# Minibinder variants against a ubiquitin-like domain

The target is a ubiquitin-like domain-containing protein from sordariomyceta.

Target sequence: MLIKVRTLTGKEIELDVEADNKIERVKEKVEEKEGIPPVQQRLIYGGKQMADDKLVQDYDLEPGATLHLVLALRGGI

Starting binder sequence: PPGASFEEIERVGDEIVDEIVKNLPPVLSRVEIEQLLDRALRILRRKFPANRKFFEGGGGAREDIEYVELNIRLYRRAEAALKAKQ

Structure prediction before any mutation:
Amino acid sequence: MLIKVRTLTGKEIELDVEADNKIERVKEKVEEKEGIPPVQQRLIYGGKQMADDKLVQDYDLEPGATLHLVLALRGGI
Amino acid sequence: PPGASFEEIERVGDEIVDEIVKNLPPVLSRVEIEQLLDRALRILRRKFPANRKFFEGGGGAREDIEYVELNIRLYRRAEAALKAKQ
């Protein structure tokens, strides 16, 4: 399934993801293209932050869905 | 005290980015600009402790959307401030 991630620059990158992928895996695919470590990524879809341990299918993503990539602040730092 | 408005956070964020850029070279890589943004966001979180959920997540859909807008705004602010130094 093809989805889009809108990066901090406003660029949209295209990812091929599977319904049974964890969001953690999606962040790894973003790292491969953008170089941002998954621990620094926050992915937002439909105004909801996506949790690493959930699956793509848990968020009802449709082909061509756009996620937003923002920076996750590490707690307390 | 009650949390600051999104507009106030944006204004202070611009000021923080401008100040950080004053002390940096005029050209930064994309990764370096992302590190600048991370630093700016941490300073903002510290300045606005009542808005903690806005910065860390869990404040709701409106705040999650506004956090996206803030990230993009401050990234572009850093680019503009760096360009102005060239």

All structures and binding effects described here come from computed models of the complex, not from measurements.

## 1. D64->N

Binder D64, on helix 4, rests against target I44. Changing it to asparagine is predicted to stabilize the complex greatly, and this candidate becomes the parent sequence, the design on which further changes are made.

N64 keeps the I44 contact, reaches target G47 and hydrogen bonds to its backbone. A neutral amide is probably easier to bury beside isoleucine than a carboxylate, and it can also donate a hydrogen bond. Elsewhere, binder R30 gains contact with target T9, while binder E34 loosens from target I36.

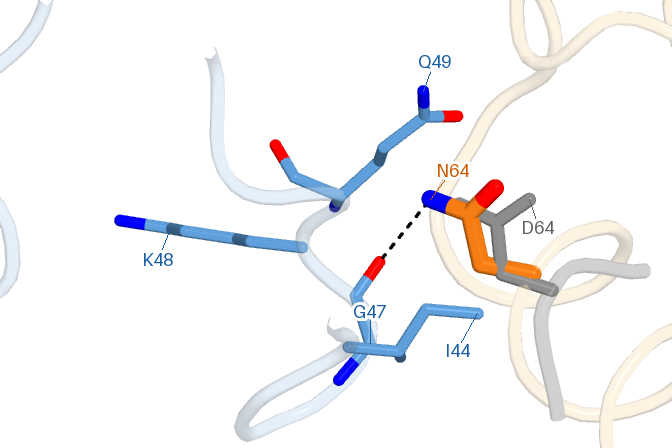
D64->N near target I44, G47, K48 and Q49, with the old side chain in gray, the new one in orange and target residues in blue. Dashes in these pictures mark polar contacts in a single prediction; a bond that most other predictions lack is treated as absent in the text.

## 2. E34->Y/L37->V

On helix 2, binder E34 only grazes target I36 and L71, while binder L37 lies against target L8 and L71. The candidate outperforms the parent sequence in silico, and both changes are carried forward.

Y34 settles against target L8 and I36 and hydrogen bonds to target E34. The smaller V37 retains only L71, and binder I65 eases away from target G47. Tyrosine plausibly suits this spot because its ring covers nonpolar surface while its hydroxyl reaches a polar partner, though this candidate does not separate the two changes.

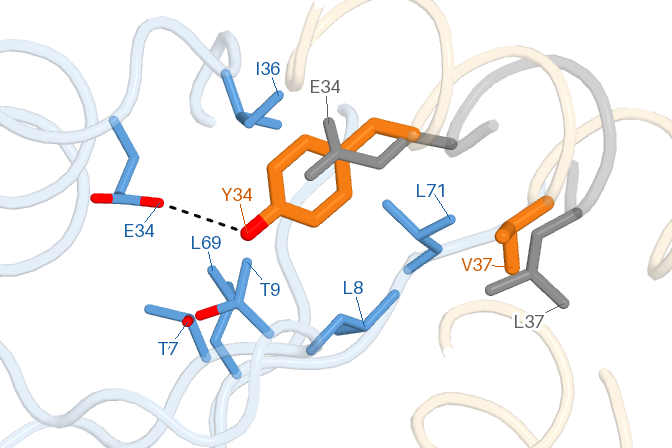
E34->Y/L37->V with target L8, E34, I36 and L71.

## 3. R42->K/F54->Y

Binder R42, on helix 2, touches target L73 and sits near the like charge of target R74. Binder F54, on helix 3, brushes the target's own R42. Together the changes are expected to hurt badly, and neither is kept.

The binder can no longer be placed reliably on the target, so there are no new contacts to read. Both substitutions are conservative, and the parent's contacts do not explain so large an effect.

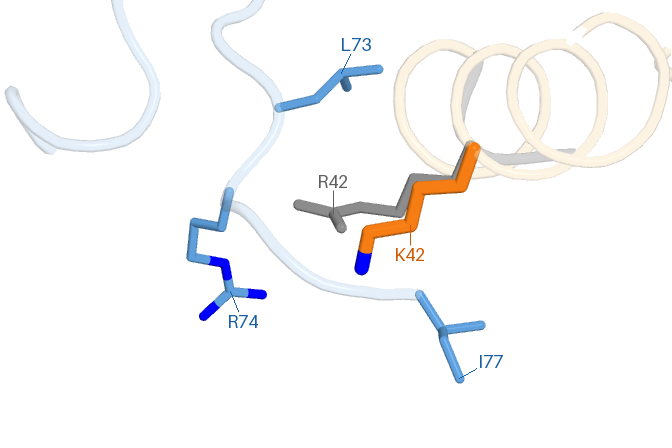
R42->K overlaid on the parent's pose, with target L73, R74 and I77.

## 4. Y34->H/Y67->D

Binder Y34 contacts target L8, I36 and E34. Binder Y67, on helix 4, lies against target R42 and V70 and hydrogen bonds to the backbone of target L71. Replacing both is predicted to be very harmful, so the parent sequence stays.

No dependable arrangement of the complex emerges. Histidine offers less nonpolar surface than tyrosine, and aspartate puts a short, charged group where a ring covers valine. Either could contribute.

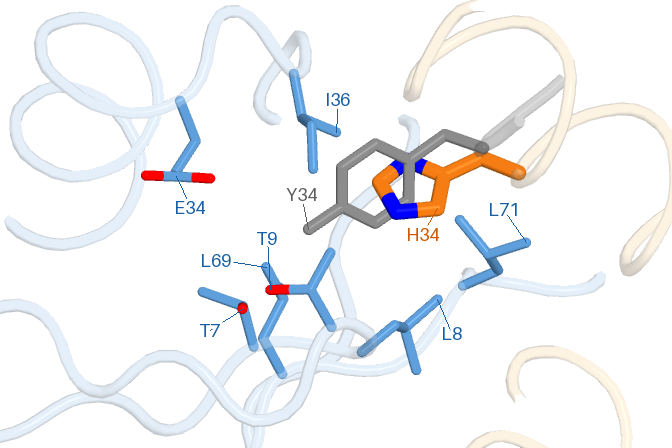
Y34->H with target L8, E34, I36 and L71.

## 5. N71->Q

Binder N71, on helix 4, sits against target L8 and V70 and hydrogen bonds to the backbone of target L71. With glutamine here, the candidate underperforms in silico and is set aside.

Q71 preserves those interactions and adds packing against target L71. Binder Y34 also gains contact with L71 but loses its hydrogen bond to target E34. The extra methylene may shift the fit nearby, so keeping the amide is apparently not enough when its reach changes.

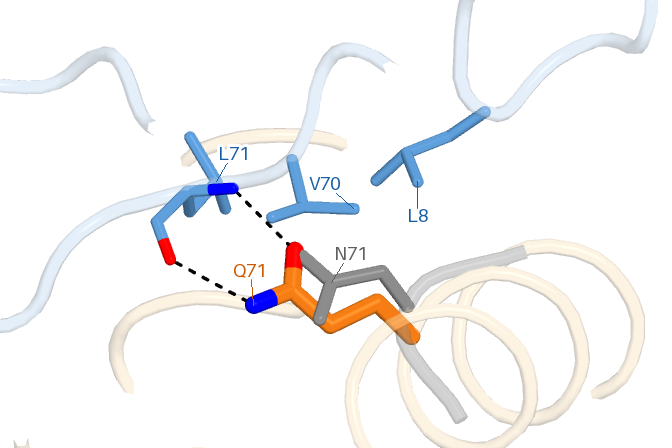
N71->Q beside target L8, V70 and L71.

## 6. N71->L/R76->Q

Binder N71 combines packing against target L8 and V70 with its bond to the target backbone, whereas binder R76, further along helix 4, has no consistent partner. This pair is predicted to destabilize the complex severely and is dropped.

The model gives no trustworthy binding position. Leucine is close to asparagine in size, but its side chain cannot hydrogen bond and could leave the backbone of target L71 unsatisfied. That makes it the likelier cause, although R76->Q cannot be excluded.

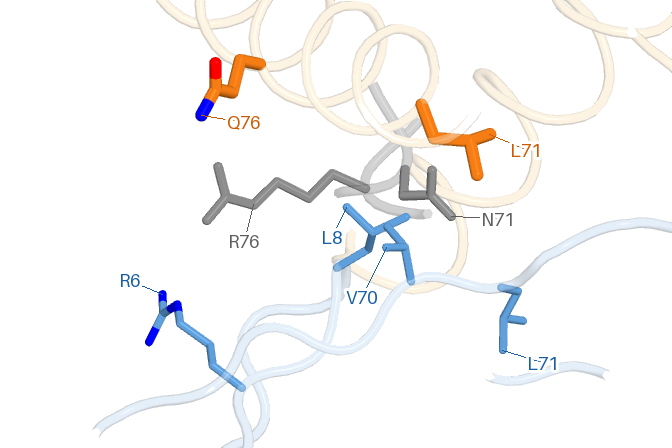
N71->L/R76->Q with target R6, L8, V70 and L71.

## 7. R45->E/Y67->S

Binder R45, on helix 2, runs along target L73 and hydrogen bonds to the backbone of R74 and G76 in the target's tail. Binder Y67 engages target R42, V70 and L71. In silico, the candidate underperforms by a wide margin, leaving the parent sequence in place.

Its docking is too uncertain to assign contacts. Glutamate cannot donate hydrogen bonds as arginine does, and serine has a hydroxyl without tyrosine's ring or reach. Both sites may be weakened, in unknown proportions.

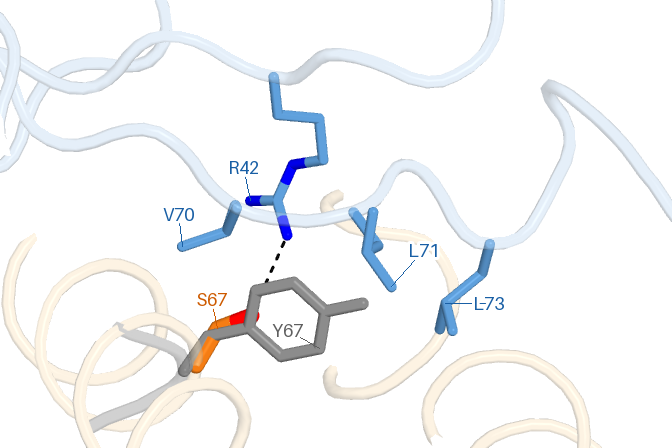
Y67->S near target R42, V70, L71 and L73.

## 8. Y34->E

Binder Y34, which covers target L8 and I36 and hydrogen bonds to target E34, returns to glutamate while binder V37 stays. The reversal is expected to hurt and is not adopted.

The glutamate makes only glancing contact with target L8, I36 and L71. Binder R42 also moves away from the like charge of target R74, evidently without making up the loss. This single change shows that the tyrosine contributes in its own right, probably by covering a nonpolar patch that suits a carboxylate poorly.

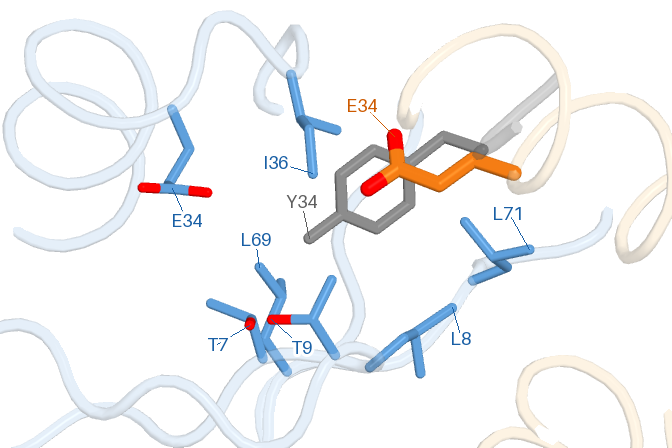
Y34->E among target L8, E34, I36 and L71.

## 9. R30->K/I65->M

Binder R30, on helix 2, touches target T9 and forms both a salt bridge and a backbone hydrogen bond with target E34. Binder I65, on helix 4, scarcely reaches target G47. The changes are predicted to be helpful, and both enter the parent sequence.

K30 keeps only the salt bridge, while M65 lies against target G47 and H68. Binder V31 now meets target G35, binder Q35 bonds to target Q40, and binder V37 reaches target L8. Binder Y67 and V68 lose contact with target R42 and I44, respectively. Methionine's flexible reach or a resettling of helix 2 could explain the gain, but neither change can be credited alone.

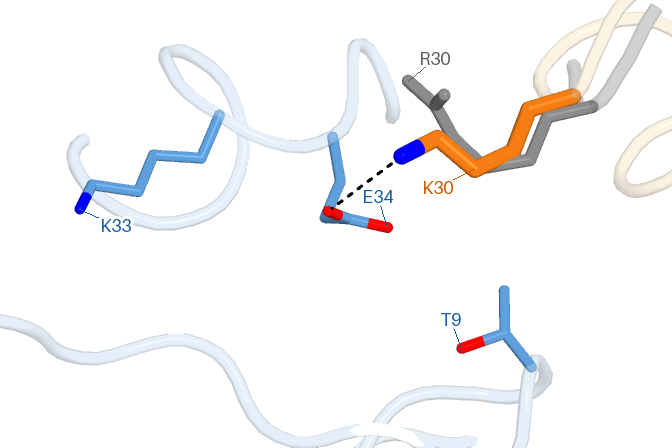
R30->K with target T9, K33 and E34.

## 10. F55->W

Binder F55, on helix 3, hydrogen bonds through its backbone to target R42. Tryptophan here is predicted to destabilize the complex, so phenylalanine stays.

W55 keeps the backbone bond, and binder Y67 regains target R42. However, binder V31, Q35 and R52 lose their respective contacts with target G35, Q40 and G76. The larger ring finds no new partner and may nudge the binder out of its earlier seating.

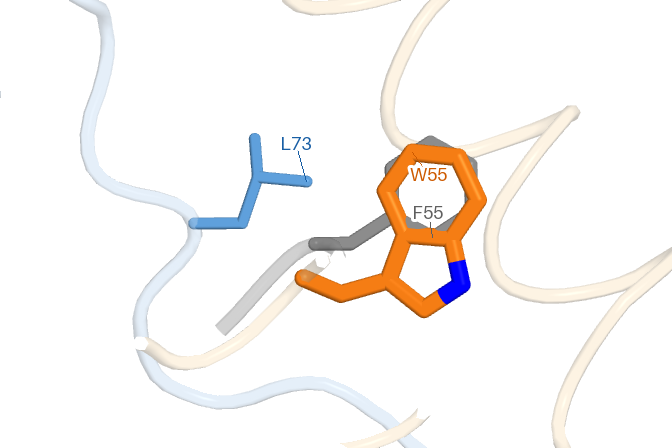
F55->W next to target L73.

## 11. D38->Q

Binder D38, on helix 2, skims target L71, A72 and L73. A change to glutamine is predicted to be harmless but brings no clear gain, and it is not kept.

Q38 hydrogen bonds to the backbone of target A72, while the bonds from binder Q35 to target Q40 and from binder R52 to target G76 disappear. These effects may cancel, or each may simply be small.

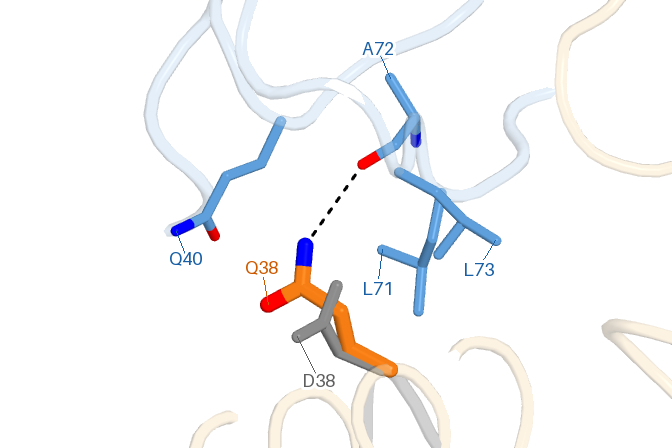
D38->Q with target Q40, L71, A72 and L73.

## 12. N71->F

Phenylalanine replaces binder N71, the residue that fits against target L8 and V70 and bonds to the backbone of target L71. The change is expected to hurt severely, and the parent sequence stands.

The prediction does not settle on a credible complex. A bulky ring with no hydrogen-bonding group probably fits poorly despite the nonpolar neighbors. Taken with the glutamine and leucine candidates, this suggests that the site needs a side chain that is both short and polar.

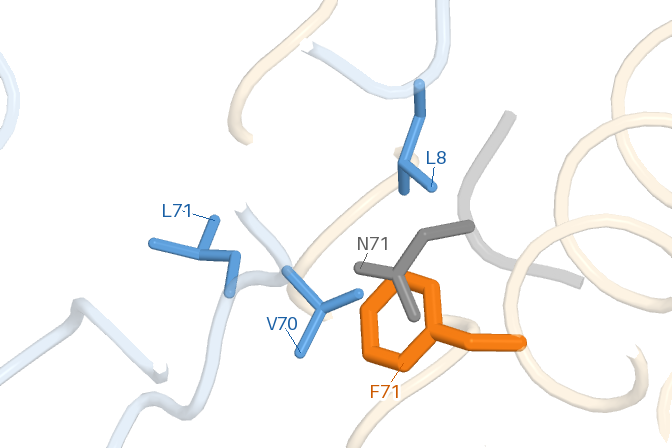
N71->F beside target L8, V70 and L71.

## 13. M65->Y/I72->V

On helix 4, binder M65 contacts target G47 and H68, and binder I72 contacts target R6 and L8. The candidate performs about as well as the parent sequence in silico and does not replace it.

Y65 stays against G47 and hydrogen bonds to its backbone but gives up H68. V72 retains only L8, and binder R46 picks up target I77. The gains and losses may offset each other, suggesting some latitude at these positions.

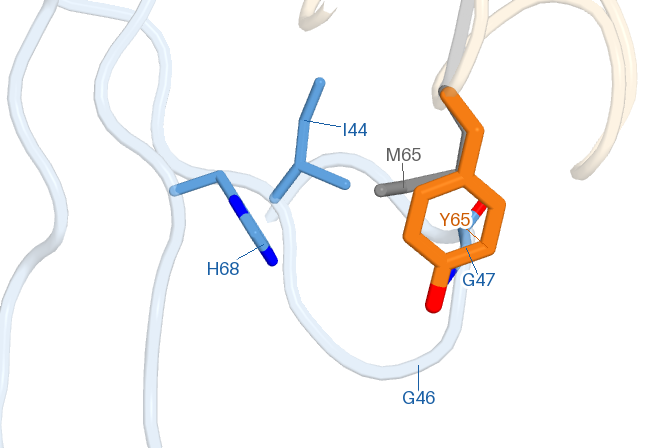
M65->Y near target I44, G46, G47 and H68.

## 14. R39->K/A61->E

Binder R39, on helix 2, has no lasting contact with the target, and binder A61, on helix 4, touches target G47. The pair is expected neither to help nor to hurt, and the parent sequence is unchanged.

K39 likewise finds no partner, and E61 maintains the G47 contact. The glutamate can probably point its charge toward solvent while the base of its side chain does what alanine does.

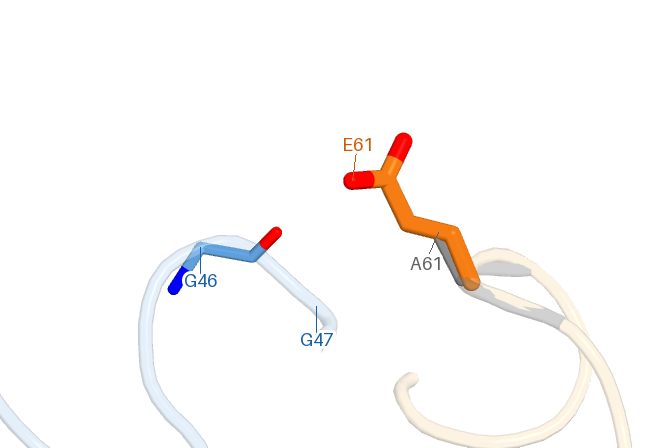
A61->E beside target G46 and G47.

## 15. Q35->I/E69->D

Binder Q35, on helix 2, hydrogen bonds to target Q40, while binder E69, on helix 4, has no regular target partner. These changes are predicted to be harmless, with no advantage that would carry them forward.

Neither I35 nor D69 engages the target consistently, though binder R46 gains contact with target I77. The bond to Q40 seems dispensable, perhaps because water can satisfy the same polar groups.

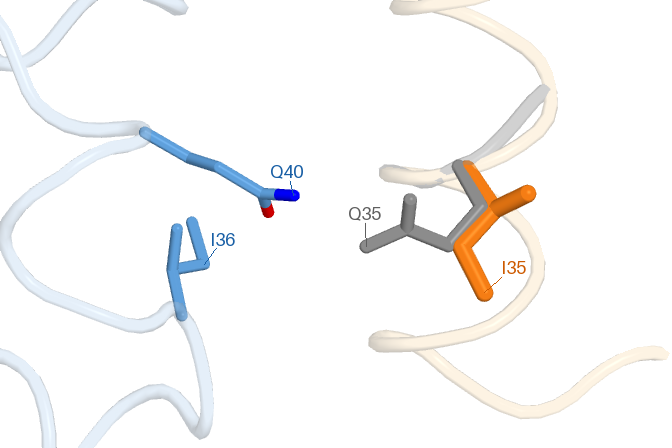
Q35->I with target I36 and Q40.

## 16. Y34->G/R52->Y

Binder Y34 spans target L8, I36 and E34, and binder R52, on helix 3, hydrogen bonds to the backbone of target G76. This candidate underperforms in silico and is discarded.

G34 is left with only faint contact to target L8 and L71, and Y52 has no stable partner. Binder V31, Q35 and V37 also lose target G35, Q40 and L8, respectively. Removing the ring at 34 is a plausible cause, in line with candidate 8, and glycine may also loosen helix 2. A contribution from Y52 remains possible.

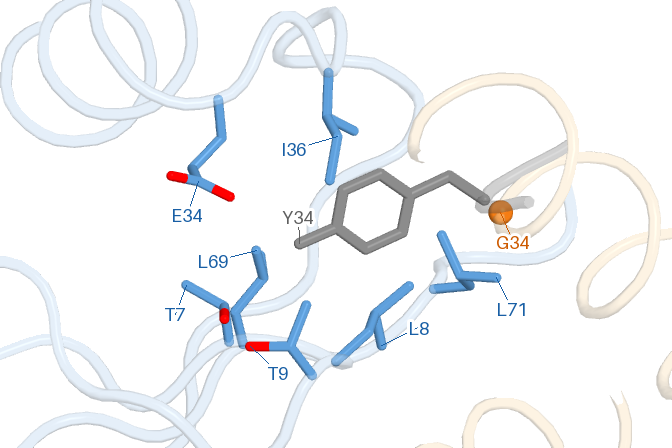
Y34->G with target L8, E34, I36 and L71.

## 17. L41->W

Binder L41, on helix 2, nestles against target L71 and L73. Tryptophan at this position is predicted to be highly harmful, so leucine is retained.

The binder's placement becomes unreliable, leaving the contacts of W41 unknown. The likely problem is shape: a broad, rigid indole may not fit where leucine meshes with the target's leucines, even though it too is hydrophobic.

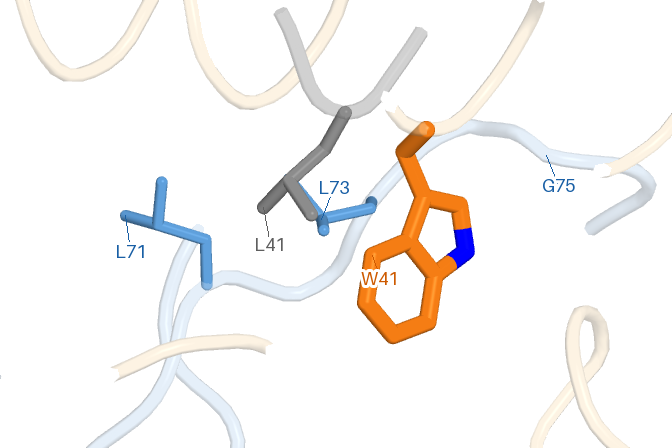
L41->W near target L71, L73 and G75.

## 18. L41->W/R52->I

Tryptophan again replaces binder L41 beside target L71 and L73, and isoleucine replaces binder R52, which bonds to the backbone of target G76. The combination is predicted to destabilize the complex greatly and is not kept.

Once more, no convincing bound position is found. L41->W alone is enough for a loss of this size, and I52 evidently does not relieve the presumed crowding.

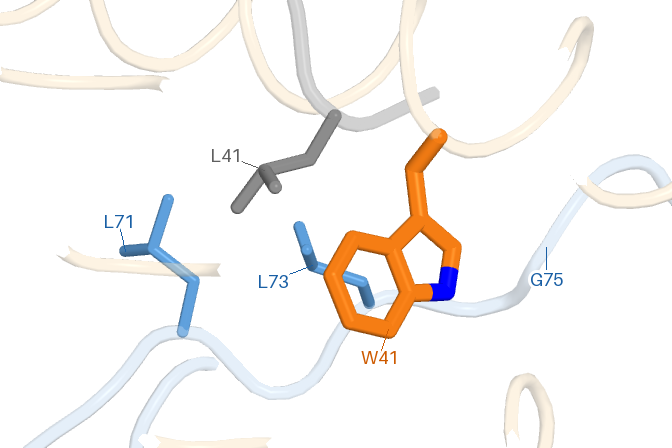
L41->W in the paired candidate, with target L71, L73 and G75.

## 19. R52->A

Binder R52, with its hydrogen bond to the backbone of target G76, is trimmed to alanine. The change is predicted to leave the complex about as stable as before, and the parent sequence keeps arginine.

A52 makes no persistent contact with the target. The lost bond therefore seems to add little, possibly because it involves the flexible end of the target's tail.

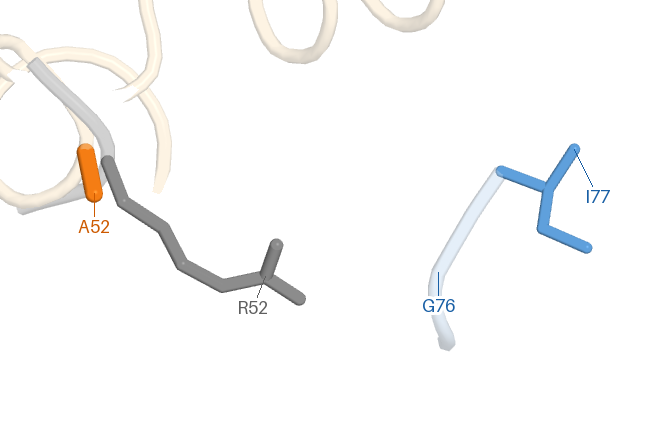
R52->A with target G76 and I77.

## The resulting design

The best design overall is candidate 9, which carries D64->N/E34->Y/L37->V/R30->K/I65->M. It far outperforms the starting binder in silico, and its interface is predicted with confidence.

Final binder sequence: PPGASFEEIERVGDEIVDEIVKNLPPVLSKVEIYQLVDRALRILRRKFPANRKFFEGGGGARENMEYVELNIRLYRRAEAALKAKQ

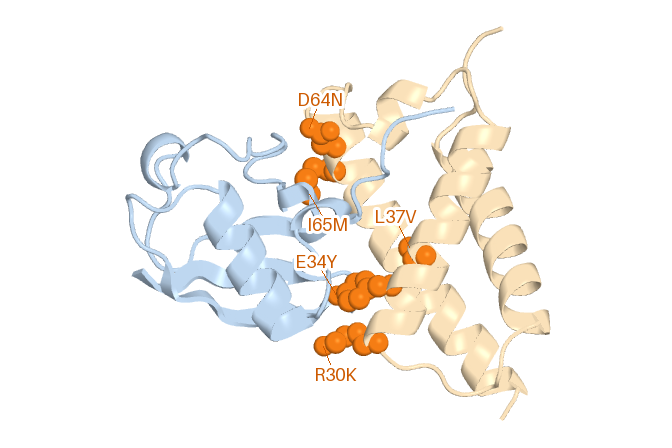
The whole final complex, with the target in pale blue, the binder in pale orange and side chains that differ from the start as orange spheres.

## What this target wants from a binder

The predictions favor a binder that covers the target's nonpolar surface around L8, I36, I44, V70, L71 and L73 while hydrogen bonding to the adjacent backbone. On binder helix 2, that means tyrosine at 34 to cover target L8 and I36 and reach target E34, and a leucine-sized side chain at 41. The best design also has valine at 37, a positive charge at 30 facing target E34, and arginine at 45 along the target's tail, though none of these is tested alone.

On binder helix 4, the models favor short, neutral amides: N64 for the backbone of target G47 and N71 for that of target L71. Binder Y67 also appears important, although it is only ever replaced alongside another residue. Methionine or tyrosine can sit at 65, and binder positions 35, 38, 39, 52, 61, 69 and 72 each tolerate at least one alternative.

The predictions argue against acidic residues at binder positions 34 and 64, tryptophan at 41 or 55, and longer or nonpolar side chains at 71. They also disfavor the combinations that remove Y34 or Y67, as well as the seemingly mild R42->K/F54->Y. An added contact is expected to help only if the surrounding fit holds up.